The target is a short-chain dehydrogenase from Mycobacteriaceae, possibly one domain of the full protein.

Target sequence: MATRLGATTWPLDLTDPDGIEAAAEPLVELDVLVHNAGVAYPGRFDDSTPEQWRACFEVNVTGAVALTQALLPALRAARGHVVFINSGAGLNASPGLAAYSASKFAQRAFADSLRADVPELRVTSVHPGRVDTEMQQDLVAYEGGQYDPAKFLKPETVARIVAEVIASPPDAHTHQVVVRPR

Starting binder, a 68-residue minibinder and the first template: ELSEFEELALQIFEERRALTKALKAENKKLAANGKKILMPGREPDPDSDNPFDAEDKLELFEVEEDDQ

Modelled complex:
Amino acid sequence: MATRLGATTWPLDLTDPDGIEAAAEPLVELDVLVHNAGVAYPGRFDDSTPEQWRACFEVNVTGAVALTQALLPALRAARGHVVFINSGAGLNASPGLAAYSASKFAQRAFADSLRADVPELRVTSVHPGRVDTEMQQDLVAYEGGQYDPAKFLKPETVARIVAEVIASPPDAHTHQVVVRPR
Amino acid sequence: ELSEFEELALQIFEERRALTKALKAENKKLAANGKKILMPGREPDPDSDNPFDAEDKLELFEVEEDDQ
Repeated sequence: MATRLGATTWPLDLTDPDGIEAAAEPLVELDVLVHNAGVAYPGRFDDSTPEQWRACFEVNVTGAVALTQALLPALRAARGHVVFINSGAGLNASPGLAAYSASKFAQRAFADSLRADVPELRVTSVHPGRVDTEMQQDLVAYEGGQYDPAKFLKPETVARIVAEVIASPPDAHTHQVVVRPR
Repeated sequence: ELSEFEELALQIFEERRALTKALKAENKKLAANGKKILMPGREPDPDSDNPFDAEDKLELFEVEEDDQ
């Protein structure tokens, strides 16, 4: 017996329903779907365009819906788990993120509807706070300030929390996780 | 020079990129314990300087069968 860990990758356009169906077709059984793809178009409401709003919703909402629908037979076969990597922007709106935040609120509503309509699945929305990155460290240093990593979550911490939710015993159904830096 | 909102977009993009890398590492561990995990991702278009020009992909994490 040999165990080999691999990741198979193939292209996907979340705005292309036929491509989504084709990508999903070979999967007969799926334990976990992690919705992590997304796009952010920044801008105040008064500077945004309808095209930017459509693009946010196409990727963050309707693409996720189409992919989930295409995978639903495989997810049902495994009594699977759908995990949405959402954002704090899906709980509170802030200036400069109108279309993005609206799409993340909609993604939360989609997750809640999926949970209600397909009770054999587990469905979890994860709302991480701001995450530590090299770019944030560089920006603070350039401005002459001192970077305070305690104000940000480590990406590994968030990922470990997500993994713990996925590994939860099957009698537990975590609906929502909100993670903020201490 | 980037506007305040262009900087915010890049920050969000980089945050998601860092989290995606960490999620991939955890997905591999979960797959070693028997989970079949699919995660759509978004990578920058290698032919574009615009960080908003990105390609979606699917990544499937599983234990490969080698008993054939």

Every structure below is modelled, and every statement about binding rests on a computed score of the modelled interface, not on a measurement.

The first variant carries two swaps in the binder's long N-terminal helix, L10→I and R16→K. L10 packs against target M135. R16 hydrogen-bonds through its side chain to target N36 and to the backbone of N36, I85 and N86, and lies near the like-charged K104. The predicted grip of the L10→I, R16→K variant on the target neither tightens nor loosens, so the starting design remains the template. I10 still meets M135; K16 keeps its bonds to N36 but loses those to I85 and N86. The retained positive charge probably preserves enough of the old role.

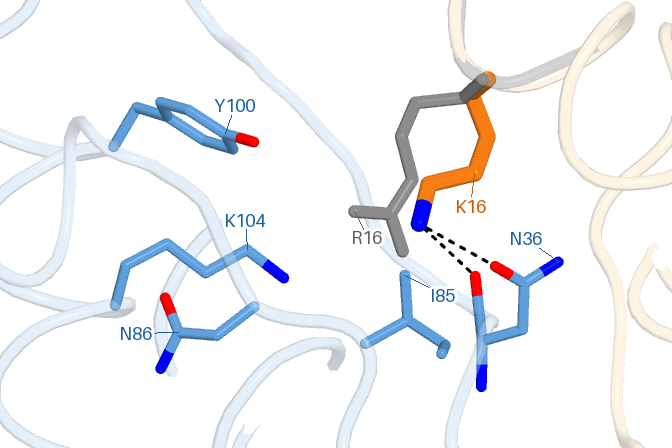
Close-up of R16→K, with the old side chain gray, the new one orange and target residues N36, I85, N86, Y100 and K104 blue. These views use one predicted model apiece and draw its polar contacts as dashes; the text follows the consensus of the predictions, so the two can differ.

The next variant combines F5→A and L8→E, near the start of the helix, with I37→V in the first strand. F5 packs on target R44 and G96, L8 on L97, and I37 on V32. F5→A, L8→E, I37→V vs. the template (predicted binding): a tie, and the swaps are dropped. A5 shifts to target P42, while E8 and V37 keep their partners. The helix start probably lies at a forgiving edge of the interface, since neither the lost ring nor the added charge carries a visible cost.

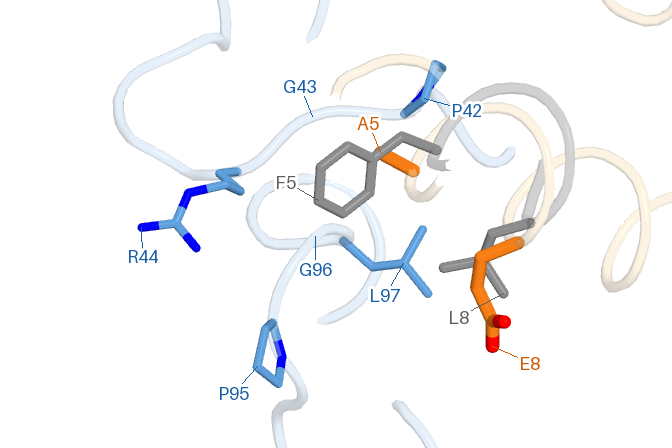
Close-up of F5→A and L8→E beside target residues P42, G43, R44, P95, G96 and L97.

F5→Q and L10→M return to two helix positions already described, where F5 touches target R44 and G96 and L10 touches M135. Upon F5→Q and L10→M, the complex with the target is predicted to form as readily as before, and the template is unchanged. Q5 rests on target G43 and G96, whereas M10 holds no lasting contact. Since the M135 contact disappears without a predicted penalty, it is probably a minor one.

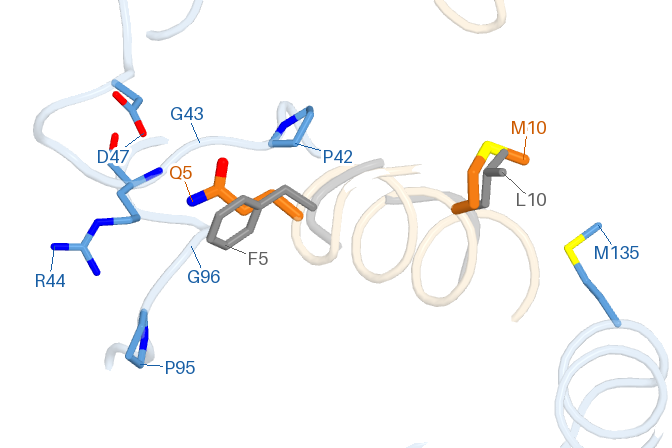
Close-up of F5→Q and L10→M beside target residues P42, G43, R44, D47, P95, G96 and M135.

Another variant places three aromatic residues at once: A18→W and L19→F in the middle of the helix, and K36→Y at the start of the first strand. A18 packs on target P155 and L19 on V158; the backbone of K36 hydrogen-bonds with D31 and V32. Consider A18→W, L19→F, K36→Y, which is predicted to worsen binding by a large margin and is discarded. The model cannot place the new side chains reliably, so no new contacts can be described. Added bulk where A18 meets P155 is one plausible cause, but the three swaps are not separated.

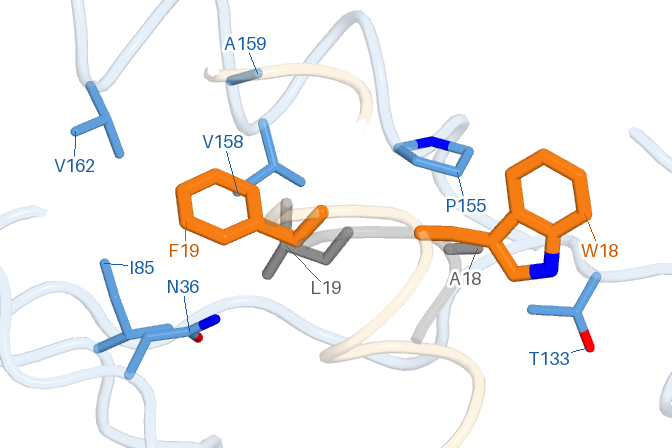
Close-up of L19→F and A18→W beside target residues N36, I85, T133, P155, V158, A159 and V162.

K36→P and P40→L both fall in the first strand. The K36 backbone bonds with target D31 and V32, while P40 only grazes a group of residues from L33 to A37, plus L67. In terms of predicted binding, K36→P with P40→L is neither a gain nor a loss relative to the template, which stays in place. P36 loses the backbone bonds. L40 packs on target L14, A37 and L67 and forms backbone bonds with V34, N36 and A37. Proline lacks the backbone N–H of other residues, so a loss at 36 may be offset by the gain at 40.

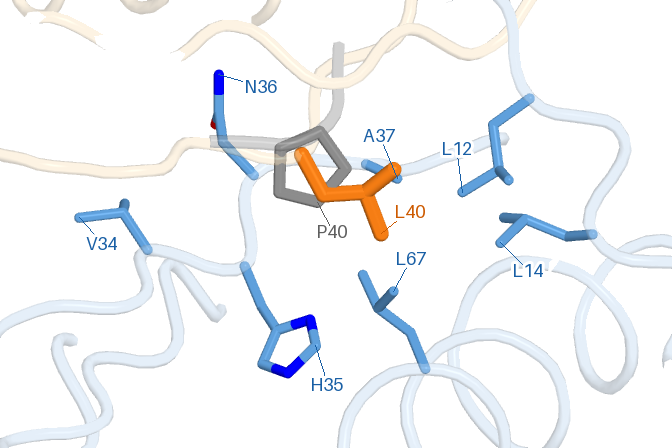
Close-up of P40→L beside target residues L12, L14, V34, H35, N36, A37 and L67.

Three swaps come next: A32→L at the helix end, and L58→A and L60→T in the second strand. A32 packs on target L5. L58 packs on W10 and L12 and pairs with the W10 backbone; L60 packs on W10 and L27 and pairs with the T8 backbone. Annotation for A32→L, L58→A, L60→T: predicted affinity-reducing, plainly so, and none is kept. Both backbone pairings survive, and T60 hydrogen-bonds to W10, but packing on L27 is lost from position 60 and also from binder L38. A thinner greasy surface in the strand is the likelier reason, though L32, which now only brushes L5, cannot be excluded.

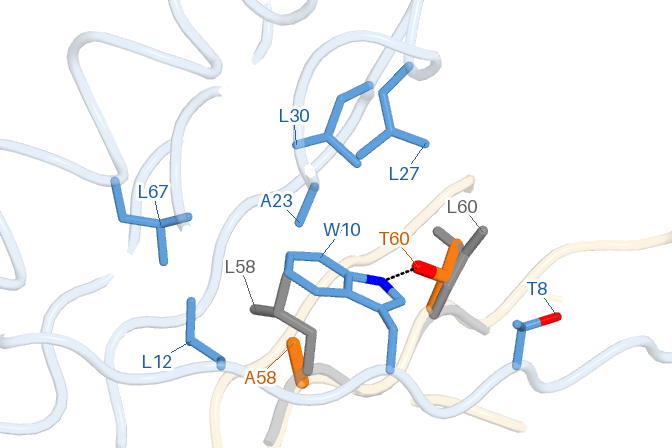
Close-up of L58→A and L60→T beside target residues T8, W10, L12, A23, L27, L30 and L67.

L8→Q and E14→K lie on the helix, and V63→A at the end of the second strand. L8 packs on target L97; E14 makes slight contact with T133 and M135, and V63 with R4 and L5. The predicted grip of the L8→Q, E14→K, V63→A variant neither tightens nor loosens, and the template stands. Q8 turns to target P42, K14 packs on M135, and A63 loses touch with the target. These old contacts were weak or replaceable, which probably explains the small effect.

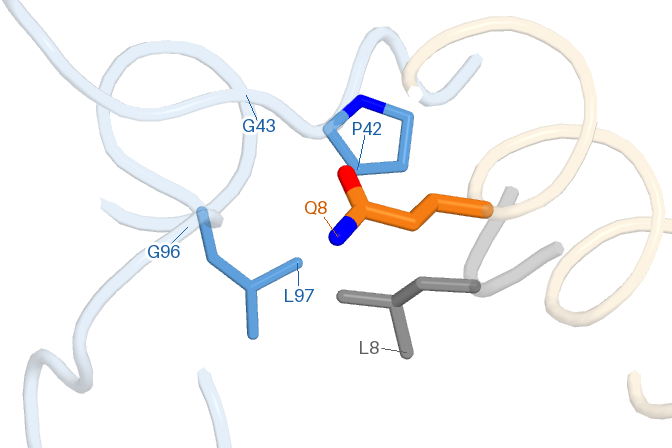
Close-up of L8→Q beside target residues P42, G43, G96 and L97.

P40→L is tried again, now with R42→P at the end of the first strand. P40 grazes target residues around H35 and L67, and R42 grazes G38, V39 and V59. P40→L, R42→P vs. the template (predicted binding): a tie, so neither swap is retained. L40 packs on target L12, L14, A37 and L67 and forms backbone bonds with V34, N36 and A37, while P42 has only slight contact. Binder R16 meanwhile loses its packing on I85 and its bond to the N86 backbone, which may cancel what L40 adds.

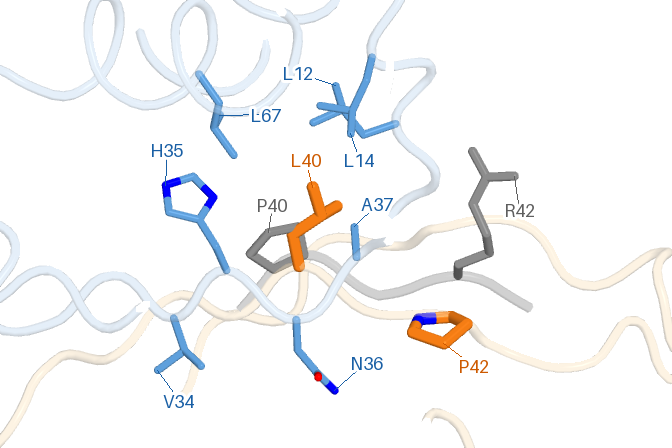
Close-up of P40→L and R42→P beside target residues L12, L14, V34, H35, N36, A37 and L67.

A22→M, in the middle of the helix, is paired with R42→E. A22 packs on target P155 and E156; R42 makes the slight contacts just described. Upon A22→M and R42→E, the complex with the target is predicted to form less readily, a plain loss, and the template is unchanged. M22 keeps both partners and E42 still only skims the surface. Binder R16 loses its contacts with I85, but similar losses accompany ties elsewhere, so the contacts do not settle the cause.

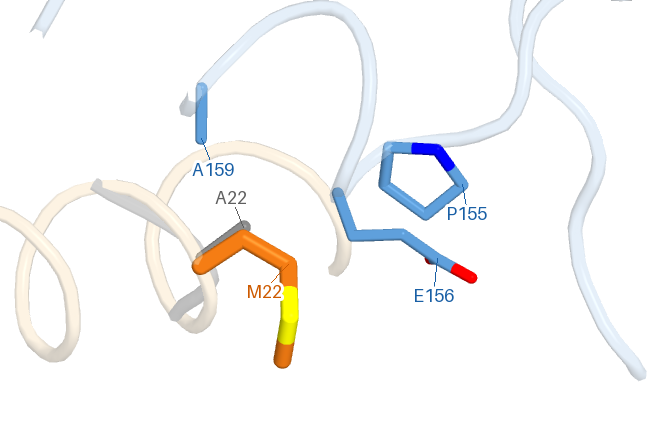
Close-up of A22→M beside target residues P155, E156 and A159.

The next three swaps are A9→W and L19→Y on the helix and L60→E in the second strand. A9 packs on target P42, L19 on V158, and L60 on W10 and L27. Consider A9→W, L19→Y, L60→E, which is predicted to worsen binding greatly and is set aside. W9 packs on target A40, Y41 and P42 and bonds to the A40 backbone, and Y19 spreads over I85, P128, V131, P155 and V158. Contact alone evidently does not ensure a better prediction. The charge at 60, placed against greasy neighbors, is a likely burden, but its share is unproven.

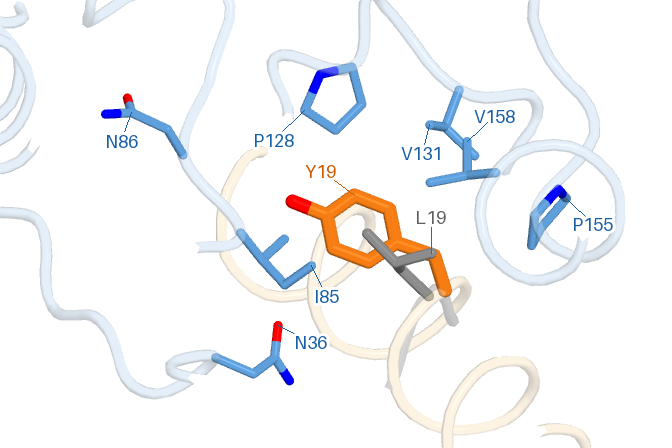
Close-up of L19→Y beside target residues N36, I85, N86, P128, V131, P155 and V158.

Q11→Y on the helix joins D56→S and L60→I in the second strand. Q11 hydrogen-bonds to target R130. D56 packs on L12 and pairs with its backbone, and L60 has the contacts already given. In terms of predicted binding, Q11→Y, D56→S, L60→I is a plain step backward from the template and is not carried forward. Y11 gives up R130 for Q136, S56 keeps only the backbone pairing, and I60 retains all its partners. The contacts do not show which swap is responsible.

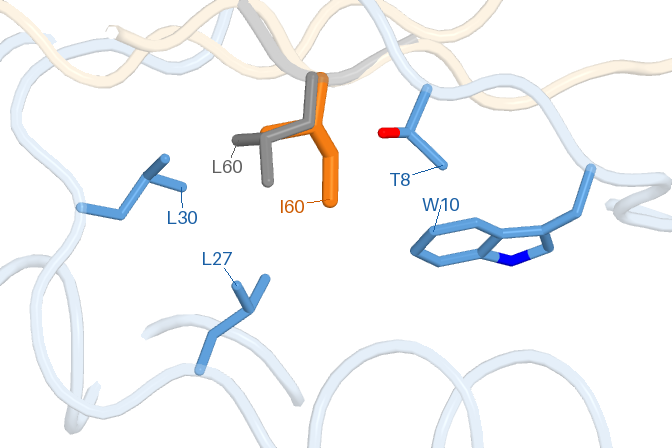
Close-up of L60→I beside target residues T8, W10, L27 and L30.

G41→H, late in the first strand, accompanies E65→D in the C-terminal tail. G41 only skims target A37, and E65 has no lasting contact. Annotation for G41→H, E65→D: predicted affinity-enhancing, by a plain margin. Both swaps enter the template. H41 lightly touches target N36 and A37, D65 brushes T3, and the neighboring P40 gains a backbone bond with N36. Replacing flexible glycine may steady the strand, but the direct contacts are too slight to explain the gain, and the swaps are not separated.

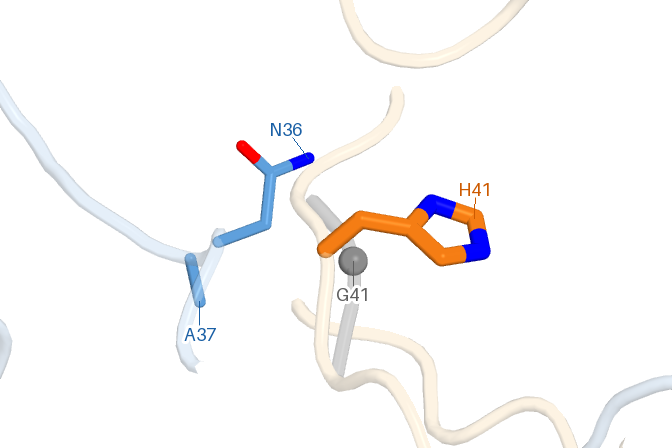
Close-up of G41→H beside target residues N36 and A37.

On this new template, P40→L is combined with D56→F. P40 now packs on target H35 and L67 and pairs with the backbone of N36 and A37; D56 packs on L12 and L14 and pairs with the L12 backbone. The predicted grip of the P40→L, D56→F variant neither tightens nor loosens, and the template with H41 and D65 continues. L40 packs on L14, A37 and L67, and F56 on L14, A37 and V59. Losses elsewhere, including binder L38's packing on L27, may balance the added greasy contact.

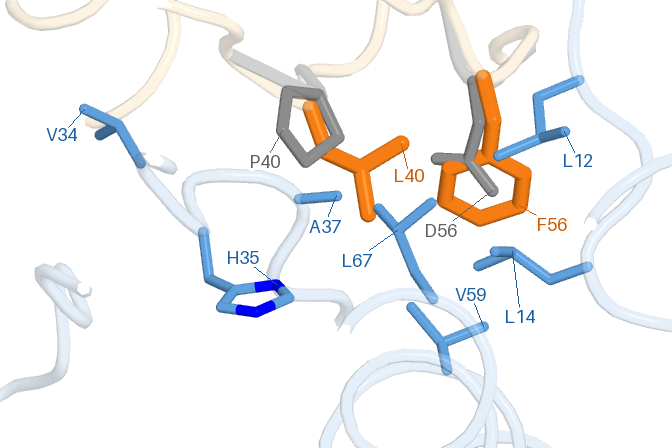
Close-up of P40→L and D56→F beside target residues L12, L14, V34, H35, A37, V59 and L67.

L19→I and A22→K on the helix are tried with R42→S on the first strand. L19 packs on target V158 and A159, A22 on P155 and E156, and the R42 side chain bonds to the G38 backbone. L19→I, A22→K, R42→S vs. the template (predicted binding): a plain advantage to the variant, and all three swaps are adopted. I19 packs on V131, P155 and V158; K22 keeps P155 and E156; S42 keeps the bond to G38. Lysine's positive charge suits the neighboring acidic E156, a plausible contribution that remains unisolated.

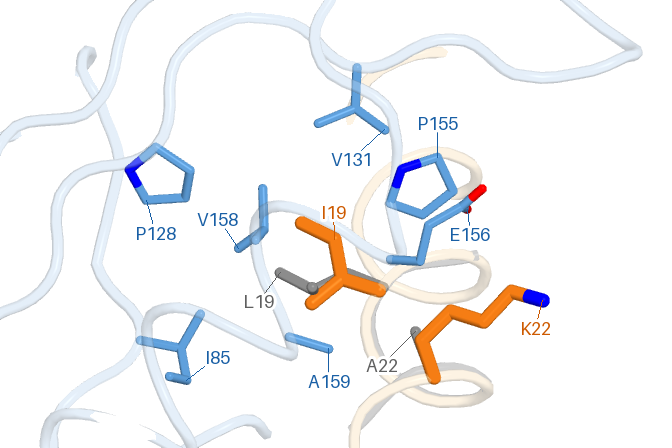
Close-up of L19→I and A22→K beside target residues I85, P128, V131, P155, E156, V158 and A159.

I19→L reverses one of those swaps, alongside Q11→E and I37→V. I19 packs on target V131, P155 and V158, Q11 bonds to R130, and I37 packs on V32. Upon Q11→E, I19→L and I37→V, the complex is predicted to form as readily as before, and the updated template is kept. E11 forms a salt bridge with R130, L19 returns to V158 and A159, and V37 stays on V32. Leucine and isoleucine are similar in size and greasiness, which probably makes them near equals at 19.

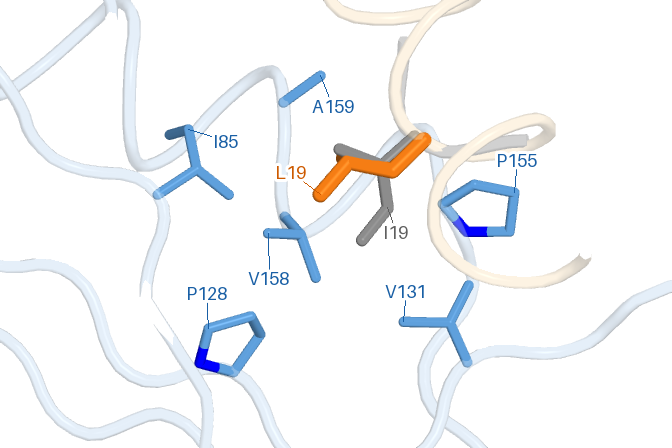
Close-up of I19→L beside target residues I85, P128, V131, P155, V158 and A159.

D56→F appears again, with E64→V near the C-terminus. D56 packs on target L14 and pairs with the L12 backbone; E64 packs on G6 and pairs with the R4 backbone. Consider D56→F with E64→V, which is predicted to leave binding alone, so the template does not change. F56 packs on L12, L14, A37, V39 and V59, and V64 packs on R4, with both backbone pairings intact. Binder D66 also gains a salt bridge with R4, perhaps making up for the acid removed at 64.

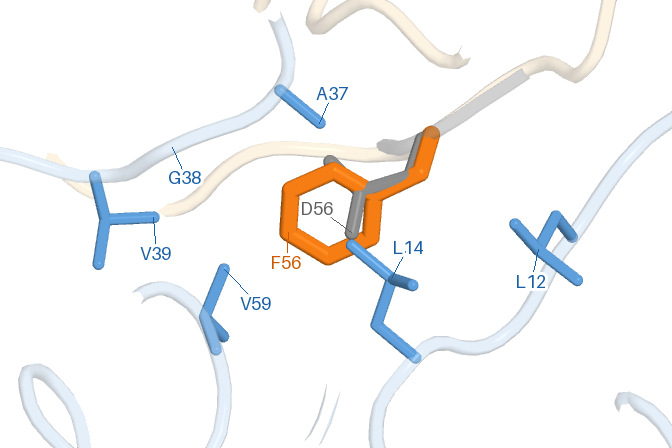
Close-up of D56→F beside target residues L12, L14, A37, G38, V39 and V59.

D56→F next accompanies L8→Q and Q11→E. L8 packs on target L97, Q11 bonds to R130, and D56 has the same partners as before. In terms of predicted binding, L8→Q, Q11→E, D56→F is neither a gain nor a loss relative to the template, and none is kept. Q8 stays on L97, E11 only grazes R130, and F56 packs on L14, A37, V39 and V59. The aromatic ring finds greasy company, but the weakened contact at 11 may offset it.

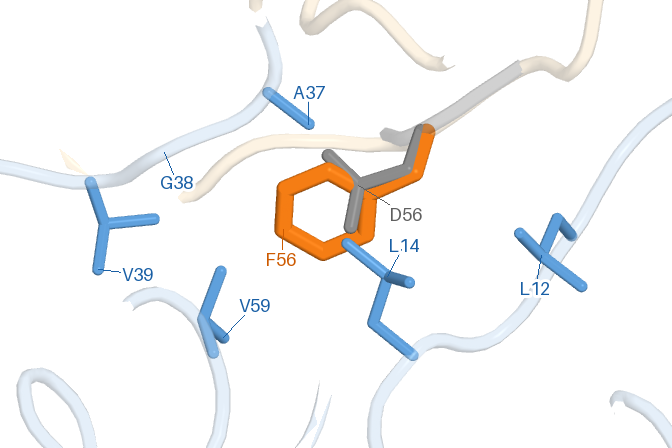
Close-up of D56→F in the variant with L8→Q and Q11→E, beside target residues L12, L14, A37, G38, V39 and V59.

A9→V on the helix is paired with V63→R in the second strand. A9 packs on target P42, and V63 on T3. Annotation for A9→V, V63→R: predicted affinity-neutral, leaving the template as it was. V9 packs on target A40 and P42, but R63 has no lasting contact, and binder E62 loses its backbone pairing with G6. Slightly more greasy contact at 9 may be balanced by these losses.

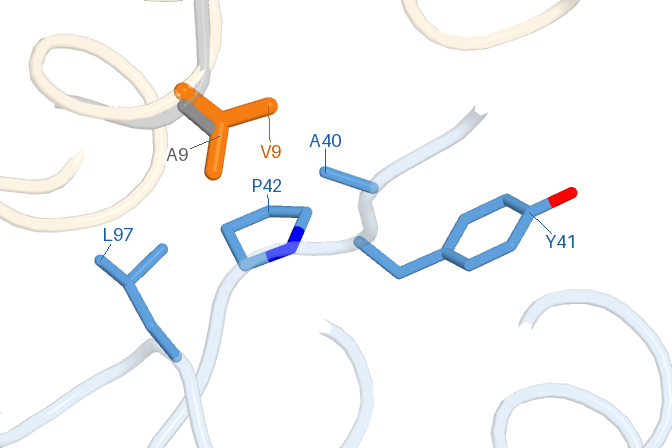
Close-up of A9→V beside target residues A40, Y41, P42 and L97.

The overall best is therefore the template carrying L19→I, A22→K, G41→H, R42→S and E65→D, predicted to bind far better than the starting design.

Final design: ELSEFEELALQIFEERRAITKKLKAENKKLAANGKKILMPHSEPDPDSDNPFDAEDKLELFEVEDDDQ

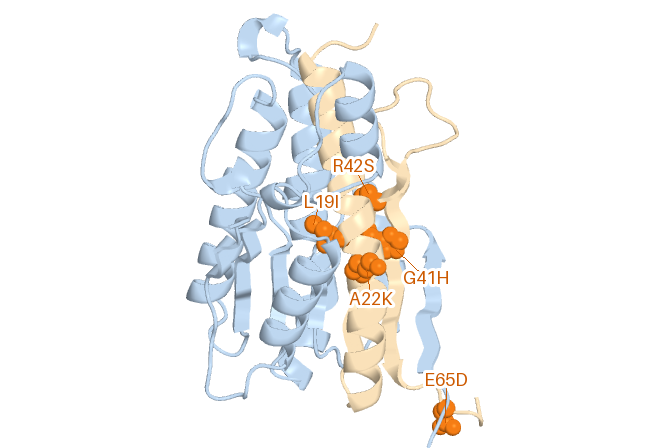
The whole final complex, with the target pale blue, the binder pale orange and the side chains that differ from the start shown as orange spheres.

Taken together, the predictions favor a binder that pairs two strands with the target's edge strands and lays a helix alongside. In the strands, backbone pairing needs greasy support: L38, L58 and L60 pack around target W10, L12 and L27. Leucine is the safest choice at 60, since threonine, glutamate and even isoleucine appear there only in losing variants, though always with other swaps. Position 40 accepts proline or leucine, and 56 aspartate or phenylalanine.

On the helix, position 19 suits leucine or isoleucine against target V158; its aromatic replacements occur only in the two heaviest predicted losses, again in company. Lysine at 22 fits beside E156, while E15 pairs with R130 and L23 and L30 fill greasy contacts, three residues never varied here. Positions 5, 8 and 10 tolerate change. At 42, serine belongs to a winning set and glutamate to a losing one. The choices to avoid are large aromatics packed into the middle of the helix and charge or lost greasy surface at 60.